# Nanobody design against a Desulfovibrionaceae capsid cement protein

The target, a capsid cement protein or possibly one domain of it: MPYYESSRVTLIAAETIARASFVKLEADGLKVCGAADTPIGFTELGAQDAGEHVCVRLINSQGTFEARSTGSIATGSLVMLAEGGAVAPHSDGALAVGIALSPADNGDFLQIVPIFDRSAAAGA

The starting nanobody (VHH): QLQLVESGGGLVQAGGSMRLSCAASRNDYLFYMGWHRQAPGKQRELVAKILFDGPSYADSVKGRFTISRDNTKNTVYLQMNSLKVEDTAVYYCAAVDAGTRSLYWGQGTQVTVSS

Here is the predicted structure of the unmutated complex.
Amino acid sequence: MPYYESSRVTLIAAETIARASFVKLEADGLKVCGAADTPIGFTELGAQDAGEHVCVRLINSQGTFEARSTGSIATGSLVMLAEGGAVAPHSDGALAVGIALSPADNGDFLQIVPIFDRSAAAGA
Amino acid sequence: QLQLVESGGGLVQAGGSMRLSCAASRNDYLFYMGWHRQAPGKQRELVAKILFDGPSYADSVKGRFTISRDNTKNTVYLQMNSLKVEDTAVYYCAAVDAGTRSLYWGQGTQVTVSS
């Protein structure tokens, strides 16, 4: 492909969404992902209130995402979803959502490459 | 669809050595290849990986395990020396295809270290 178009959409927030969050879309609007959710995408700026328009980078978009960590993550490790739209070190056969490009401790921000885990859950 | 096939697992005495292999079923371009392991009742953990910055290792295996890659065969190896009972686990190969950014896992190979 000689070029890419950005995979972005504008959607309406159904709730407050912290910046740098993985998000899902439900019937009443955009919501932050929990650990068991399947994200539609990622929002860099979030939303302060329900009803706000939010620019969402779809999960298949090019480039990296700046995510928030809920644990100690090393460069090059796999990450999974955590509560609050954040990421955690990958474990327990959960679906991986990215590869860390920078290290992070709990509460830090990090760059991730989003990935699509094609496996069945391990240990199921 | 990419398939990863692990081989080389089995039973070994503590202090011994074992080499695991993971071959990709297609000639895809892989930008992440690594080994993870899961002991019974434990979380799956990263053991070793190769990414753009070269090989890296979990602290628990540094100095004992060596990961290497044969790019002409799309195969990654894990040389495990000075094995301990604590290394007993199912070892999974993982790889990410650069084109689709899809992560694939192998079916796992059992490594059992007896005292």
């Amino acid at each position: 492909m000689p070029y890419y178009e950005s995979s972005r959409v504008t959607l309406i927030a159904a709730e407050t969404i912290a910046r740098a969050s993985f998000v899902k879309l439900e019937a009443d609007g955009l919501k932050v992902c929990g650990a068991a959710d399947t994200p539609i995408g990622f929002t860099e700026l979030g939303a302060q209130d329900a009803g706000e328009h939010v620019c969402v980078r779809l999960i298949n978009s090019q480039g990296t995402f700046e995510a928030r960590s809920t644990g100690s993550i090393a460069t090059g490790s796999l990450v999974m979803l955590a509560e609050g739209g954040a990421v955690a070190p990958h474990s327990d056969g959960a679906l991986a959502v990215g590869i860390a490009l920078s290290p992070a401790d709990n509460g830090d921000f990090l760059q991730i490459v989003p990935i699509f885990d094609r496996s069945a859950a391990a240990g199921a | 669809q990419l398939q990863l096939v692990e081989s080389g697992g089995g039973l070994v005495q503590a202090g011994g050595s074992m080499r695991l292999s993971c071959a990709a079923s297609r000639n895809d371009y892989l930008f992440y290849m690594g080994w993870h392991r899961q002991a019974p009742g434990k979380q799956r953990e990263l053991v070793a990986k190769i990414l753009f910055d070269g090989p890296s290792y979990a602290d628990s295996v540094k100095g004992r395990f060596t990961i290497s890659r044969d790019n002409t065969k799309n195969t990654v190896y894990l040389q495990m020396n000075s094995l301990k009972v604590e290394d007993t686990a199912v070892y999974y190969c993982a790889a990410v295809d650069a084109g689709t950014r899809s992560l694939y896992w192998g079916q796992g190979t059992q490594v059992t270290v007896s005292s």

The site combines hydrophobic target residues, including Leu78, Ile99 and Ile115, with a loop running through Phe116, Asp117 and Arg118. Target Thr75, Gly76 and Ser61 offer backbone hydrogen-bond partners, and target Asp92 adds a negative charge.

All structures and binding outcomes here are computed, not measured. Numbering is sequential along each chain and follows no antibody scheme, and residues belong to the nanobody unless marked as the target's. Each mutant is made from, and compared with, the best design so far, called the parent sequence.

## Mutant 1

The pair p.Tyr32Leu + p.Arg101Lys is predicted to be deleterious. In the parent sequence, CDR1 Tyr32 rests on target Ile99, while CDR3 Arg101 hydrogen-bonds to the backbone of target Asn60 and Ser61. The mutant has no reliable pose, perhaps because leucine lacks the broad ring and lysine offers fewer hydrogen-bonding directions.

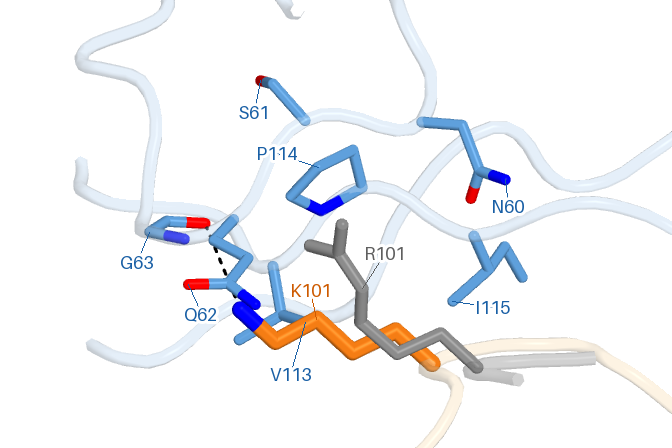
The p.Arg101Lys change near target Asn60, Ser61 and Ile115, with the old side chain gray, the new one orange and target residues blue. Here and below, any dashes link polar atoms that lie close in one sampled model; the text counts only contacts that most of the models share.

## Mutant 2

Combining p.Lys49Ser + p.Arg101Trp is predicted to be harmful. CDR2 Lys49 normally hydrogen-bonds to the backbone of target Thr75, which serine is probably too short to reach. Tryptophan puts a rigid ring in place of flexible Arg101, and no dependable complex emerges.

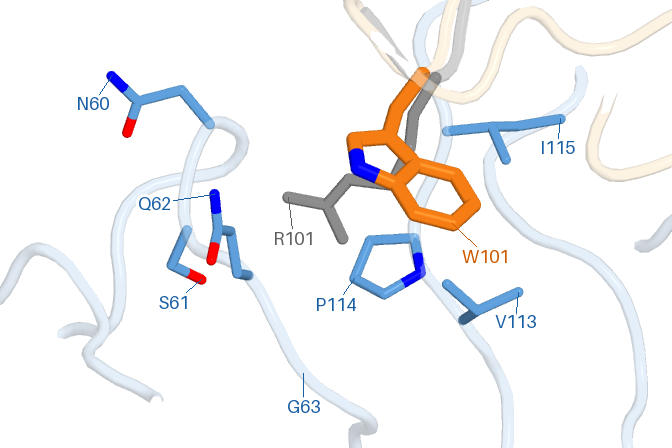
The p.Arg101Trp change beside target Ser61, Val113 and Ile115.

## Mutant 3

For p.Tyr32His + p.Tyr104Arg, the predicted effect is deleterious. Histidine offers target Ile99 a smaller, more polar ring. CDR3 Tyr104 lies against target Arg118, so arginine there could cause charge repulsion, although the new pose is too uncertain to show it.

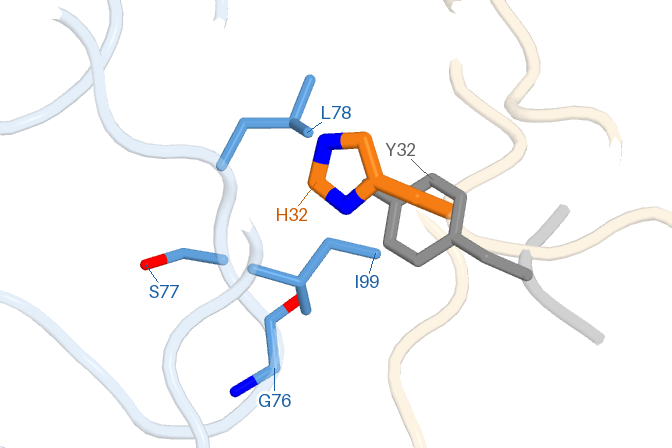
The p.Tyr32His change with target Gly76, Leu78 and Ile99.

## Mutant 4

Together, p.Lys49Thr + p.Arg101Met are predicted to be roughly neutral. Thr49 loses the bond to target Thr75, Met101 keeps only its backbone pairing with target Phe116, and framework Trp105 loses its bond to target Asp117. New hydrogen bonds may compensate, from Tyr32 to the target Gly76 backbone and from framework Gln38 to target Asp92. Neither change is kept.

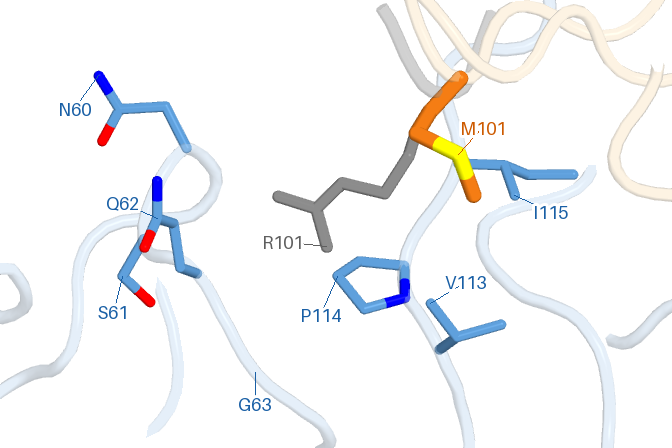
The p.Arg101Met change near target Asn60, Ser61 and Ile115.

## Mutant 5

The combination p.Asp53Gln + p.Arg101Met is predicted to be harmful, leaving the binding mode unresolved. Met101 is tolerated in mutant 4, which casts suspicion on Gln53, though the two mutants also differ at position 49. CDR2 Asp53 only grazes target Thr75, so its contacts explain little.

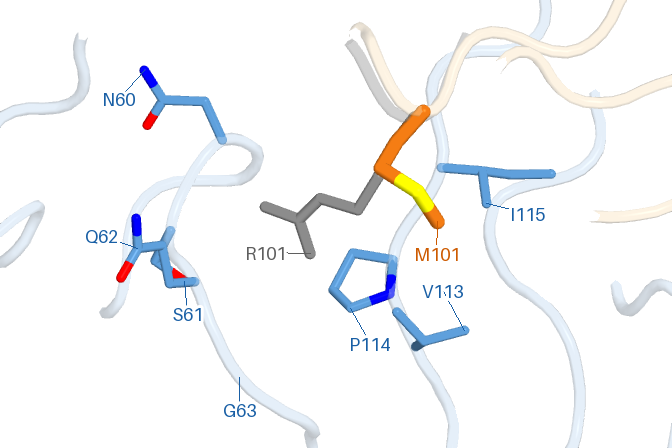
The p.Arg101Met change with target Ser61, Val113 and Pro114.

## Mutant 6

Introducing p.Lys49Tyr + p.Arg101Val is predicted to be deleterious. Two long, positively charged donors to the target backbone give way to an aromatic ring and a short, branched hydrocarbon. Losing that polar reach may contribute to the uncertain pose, but mutant 4 tolerates losing both charges, so shape probably matters too.

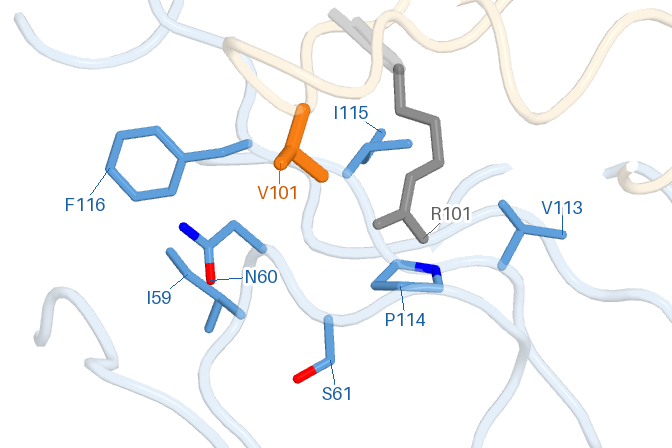
The p.Arg101Val change beside target Ser61, Ile115 and Phe116.

## Mutant 7

The pair p.Met33Leu + p.Lys49Arg is predicted to be beneficial, and both changes enter the parent sequence. Arg49 keeps the bond to the target Thr75 backbone and the packing against target Gly76, where its flat guanidinium group may fit better. CDR1 position 33 has no consistent target contact before or after.

Elsewhere, Gln38 gains a hydrogen bond to target Asp92 and takes over packing there from Gln43, while Arg101 gains packing against target Phe116. Neither change can be credited alone.

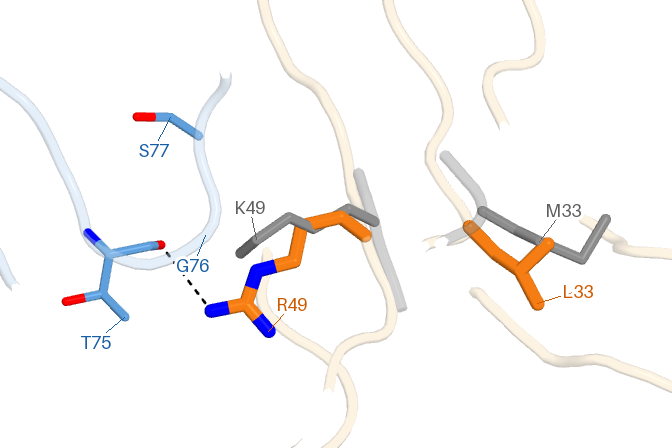
The p.Met33Leu + p.Lys49Arg changes with target Thr75, Gly76 and Ser77.

## Mutant 8

With p.Arg101Trp + p.Tyr104Asp, the predicted effect is strongly harmful. Arg101 now hydrogen-bonds to the backbone of target Asn60, Ser61 and Pro114, a network that tryptophan is unlikely to reproduce. Aspartate could in principle pair with target Arg118, but it removes the ring lying there, and no credible pose results.

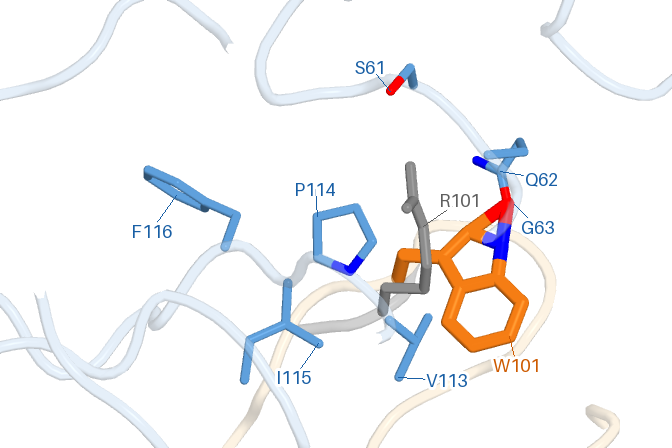
The p.Arg101Trp change near target Ser61, Pro114 and Phe116.

## Mutant 9

Making p.Leu30Phe + p.Ser102Phe is predicted to be essentially harmless, with no clear gain. In CDR3, Phe102 gives up serine's hydrogen bond to target Arg118 and lies against both that residue and target Phe116, plausibly an even trade. CDR1 position 30 makes no lasting target contact either way. The parent sequence stays.

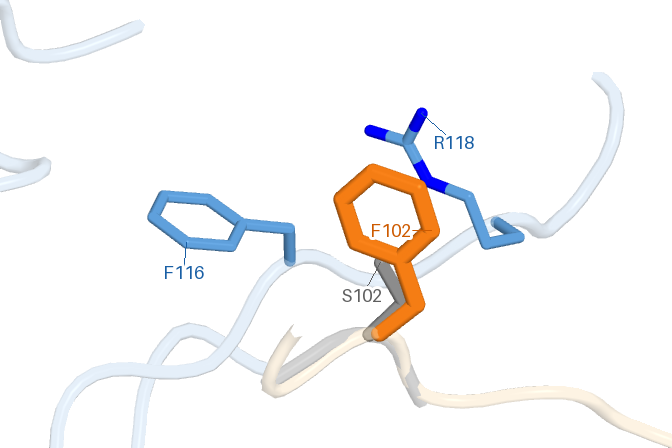
The p.Ser102Phe change with target Phe116 and Arg118.

## Mutant 10

The changes p.Tyr32Asp + p.Arg101Val are predicted to be severely deleterious. Tyr32 covers target Leu78 and Ile99, where burying a carboxylate would probably be costly. Valine also lacks arginine's side-chain donors, and the mutant cannot be placed reliably.

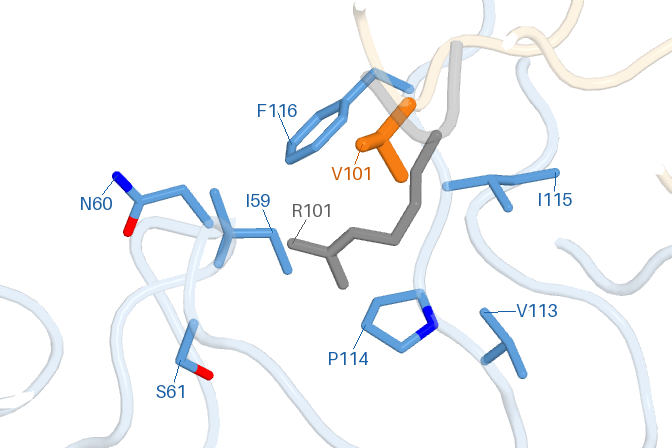
The p.Arg101Val change, laid onto the parent sequence's pose, near target Asn60, Ser61 and Phe116.

## Mutant 11

Pairing p.Leu51Gln + p.Ser102Lys is predicted to be very harmful. CDR2 Leu51 lightly brushes target Gly76, Ile99 and Ala100, a largely nonpolar spot that may disfavor an amide. Lysine would bring a positive charge beside target Arg118. Without a trustworthy pose, both explanations remain tentative.

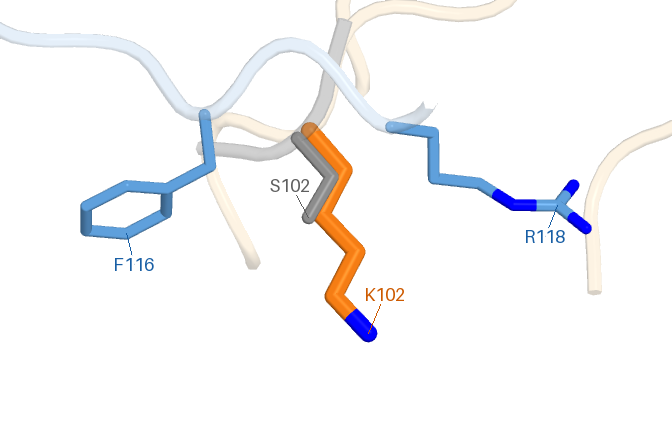
The p.Ser102Lys change beside target Phe116 and Arg118.

## Mutant 12

For p.Val96Ala + p.Leu103Gly, the prediction is strongly deleterious. In CDR3, Val96 contacts target Ile99 and Ile115, while Leu103 sits against target Ile115 and Asp117 and pairs its backbone with target Phe116 and Arg118. Trimming both removes hydrophobic bulk, and glycine may loosen the paired backbone. No convincing complex remains.

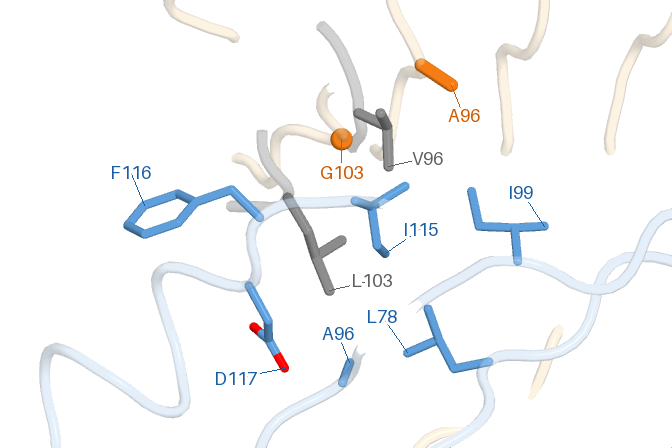
The p.Val96Ala + p.Leu103Gly changes with target Leu78, Ile99 and Ile115.

## Mutant 13

Combining p.Tyr32Trp + p.Val96Ala is predicted to be helpful, and both are carried forward. Trp32 still covers target Leu78 and Ile99 and adds a hydrogen bond to the target Gly76 backbone. Indole seems well suited here, with a broad nonpolar face and an NH donor.

Ala96 only skims target Ile99, and Arg101 loses its packing against target Phe116. The larger ring may offset these losses or use the room alanine leaves, but the two changes are not separated.

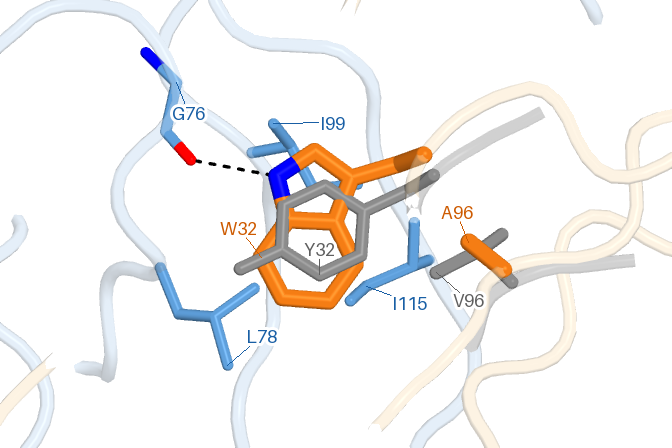
The p.Tyr32Trp + p.Val96Ala changes near target Gly76, Leu78, Ile99 and Ile115.

## Mutant 14

The pair p.Phe52Val + p.Ser102Phe is predicted to be about neutral and is not kept. Shrinking CDR2 Phe52 removes its contact with target Leu101. Phe102 and Arg101 both gain packing against target Phe116, which may balance the loss.

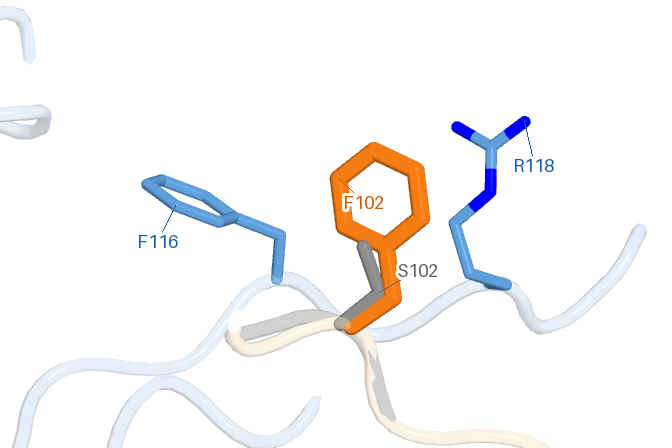
The p.Ser102Phe change alongside target Phe116 and Arg118.

## Mutant 15

Reverting through p.Trp32Tyr + p.Arg49Lys is predicted to be highly deleterious, with no settled pose. Both residues bonding to the backbone of target Thr75 and Gly76 are replaced at once. Tyrosine and lysine do engage the target in the starting design, so context probably matters: Tyr32 may be too small once position 96 is alanine.

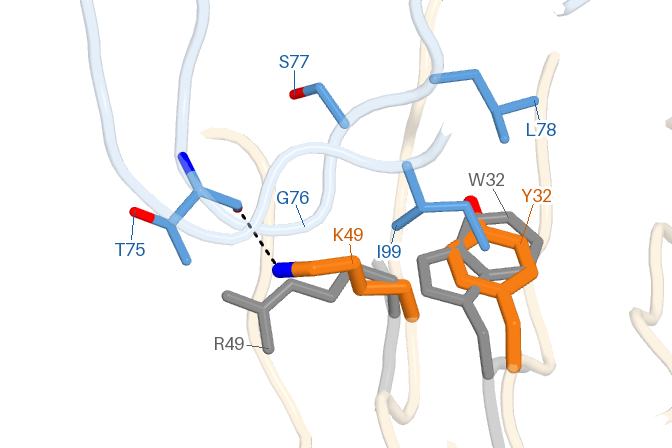
The p.Trp32Tyr + p.Arg49Lys changes with target Thr75, Gly76, Leu78 and Ile99.

## Mutant 16

Together, p.Tyr29Asp + p.Leu30Phe are predicted to be beneficial, and both join the parent sequence. Neither CDR1 position contacts the target consistently before or after, so contacts do not explain the gain. An effect on loop shape or overall charge is possible.

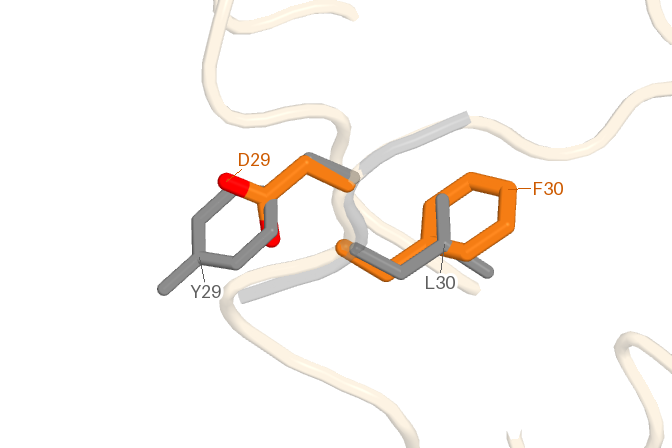
The p.Tyr29Asp + p.Leu30Phe changes, with no target residue close enough to draw.

## Mutant 17

Introducing p.Leu103Val + p.Tyr104Arg is predicted to be severely harmful. Leu103 reaches target Leu78, Ile115 and Asp117, a space that valine may underfill. Arg104 could again repel target Arg118, as suggested for mutant 3, and the pose is again unreliable.

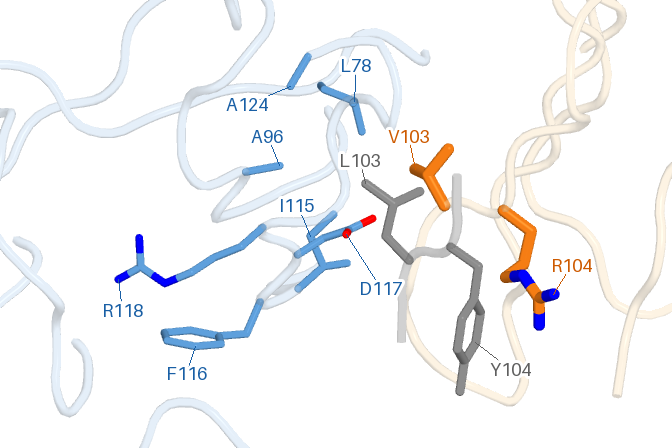
The p.Leu103Val + p.Tyr104Arg changes near target Leu78, Ile115 and Arg118.

## Mutant 18

With p.Leu51Gln + p.Arg101Tyr, the predicted effect is strongly deleterious. Tyrosine may fail to reproduce arginine's bond to the target Ser61 backbone, while glutamine adds polarity near target Ala100 and Leu101. No clear binding mode emerges, and either change could be responsible.

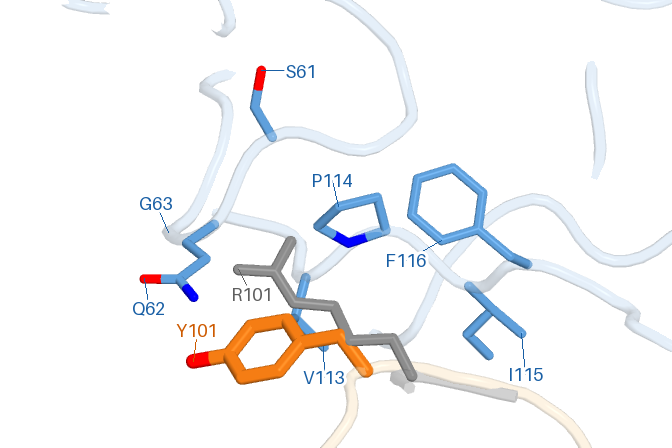
The p.Arg101Tyr change beside target Ser61, Pro114 and Phe116.

## What the predictions favor

The best design is mutant 16: QLQLVESGGGLVQAGGSMRLSCAASRNDDFFWLGWHRQAPGKQRELVARILFDGPSYADSVKGRFTISRDNTKNTVYLQMNSLKVEDTAVYYCAAADAGTRSLYWGQGTQVTVSS

It carries p.Tyr29Asp + p.Leu30Phe + p.Tyr32Trp + p.Met33Leu + p.Lys49Arg + p.Val96Ala. It is predicted to be far better than the start, and its interface is modelled with confidence.

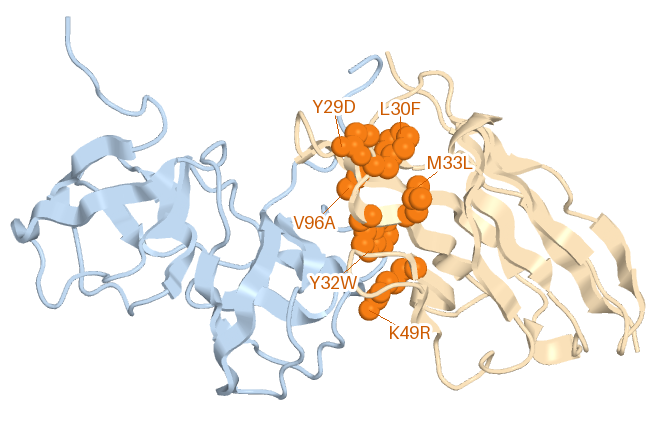
The final complex, with the target pale blue, the nanobody pale orange and side chains that differ from the start as orange spheres.

The predictions favor a CDR3 whose backbone, at positions 101 and 103, pairs with target Phe116 and Arg118. Position 101 appears to suit arginine, which reaches the target Ser61 backbone, although methionine is tolerated in one pairing. Position 103 favors leucine's hydrophobic reach, and position 104 an aromatic ring against target Arg118. Position 102 accepts serine or phenylalanine.

Over target Leu78 and Ile99, the favored arrangement is a large aromatic, Trp32, together with small Ala96 and neighboring Phe31. Arg49 supplies a long donor to the target Thr75 backbone. The framework also contributes, with His36 and Trp105 against target Leu78 and Gln38 bonding to target Asp92.

Because changes come in pairs, the warnings are inferences. The predictions argue against smaller or charged residues at 32, aromatics, valine or lysine at 101, shortening Leu103, glutamine at 51, and positive charges at 102 or 104 beside target Arg118.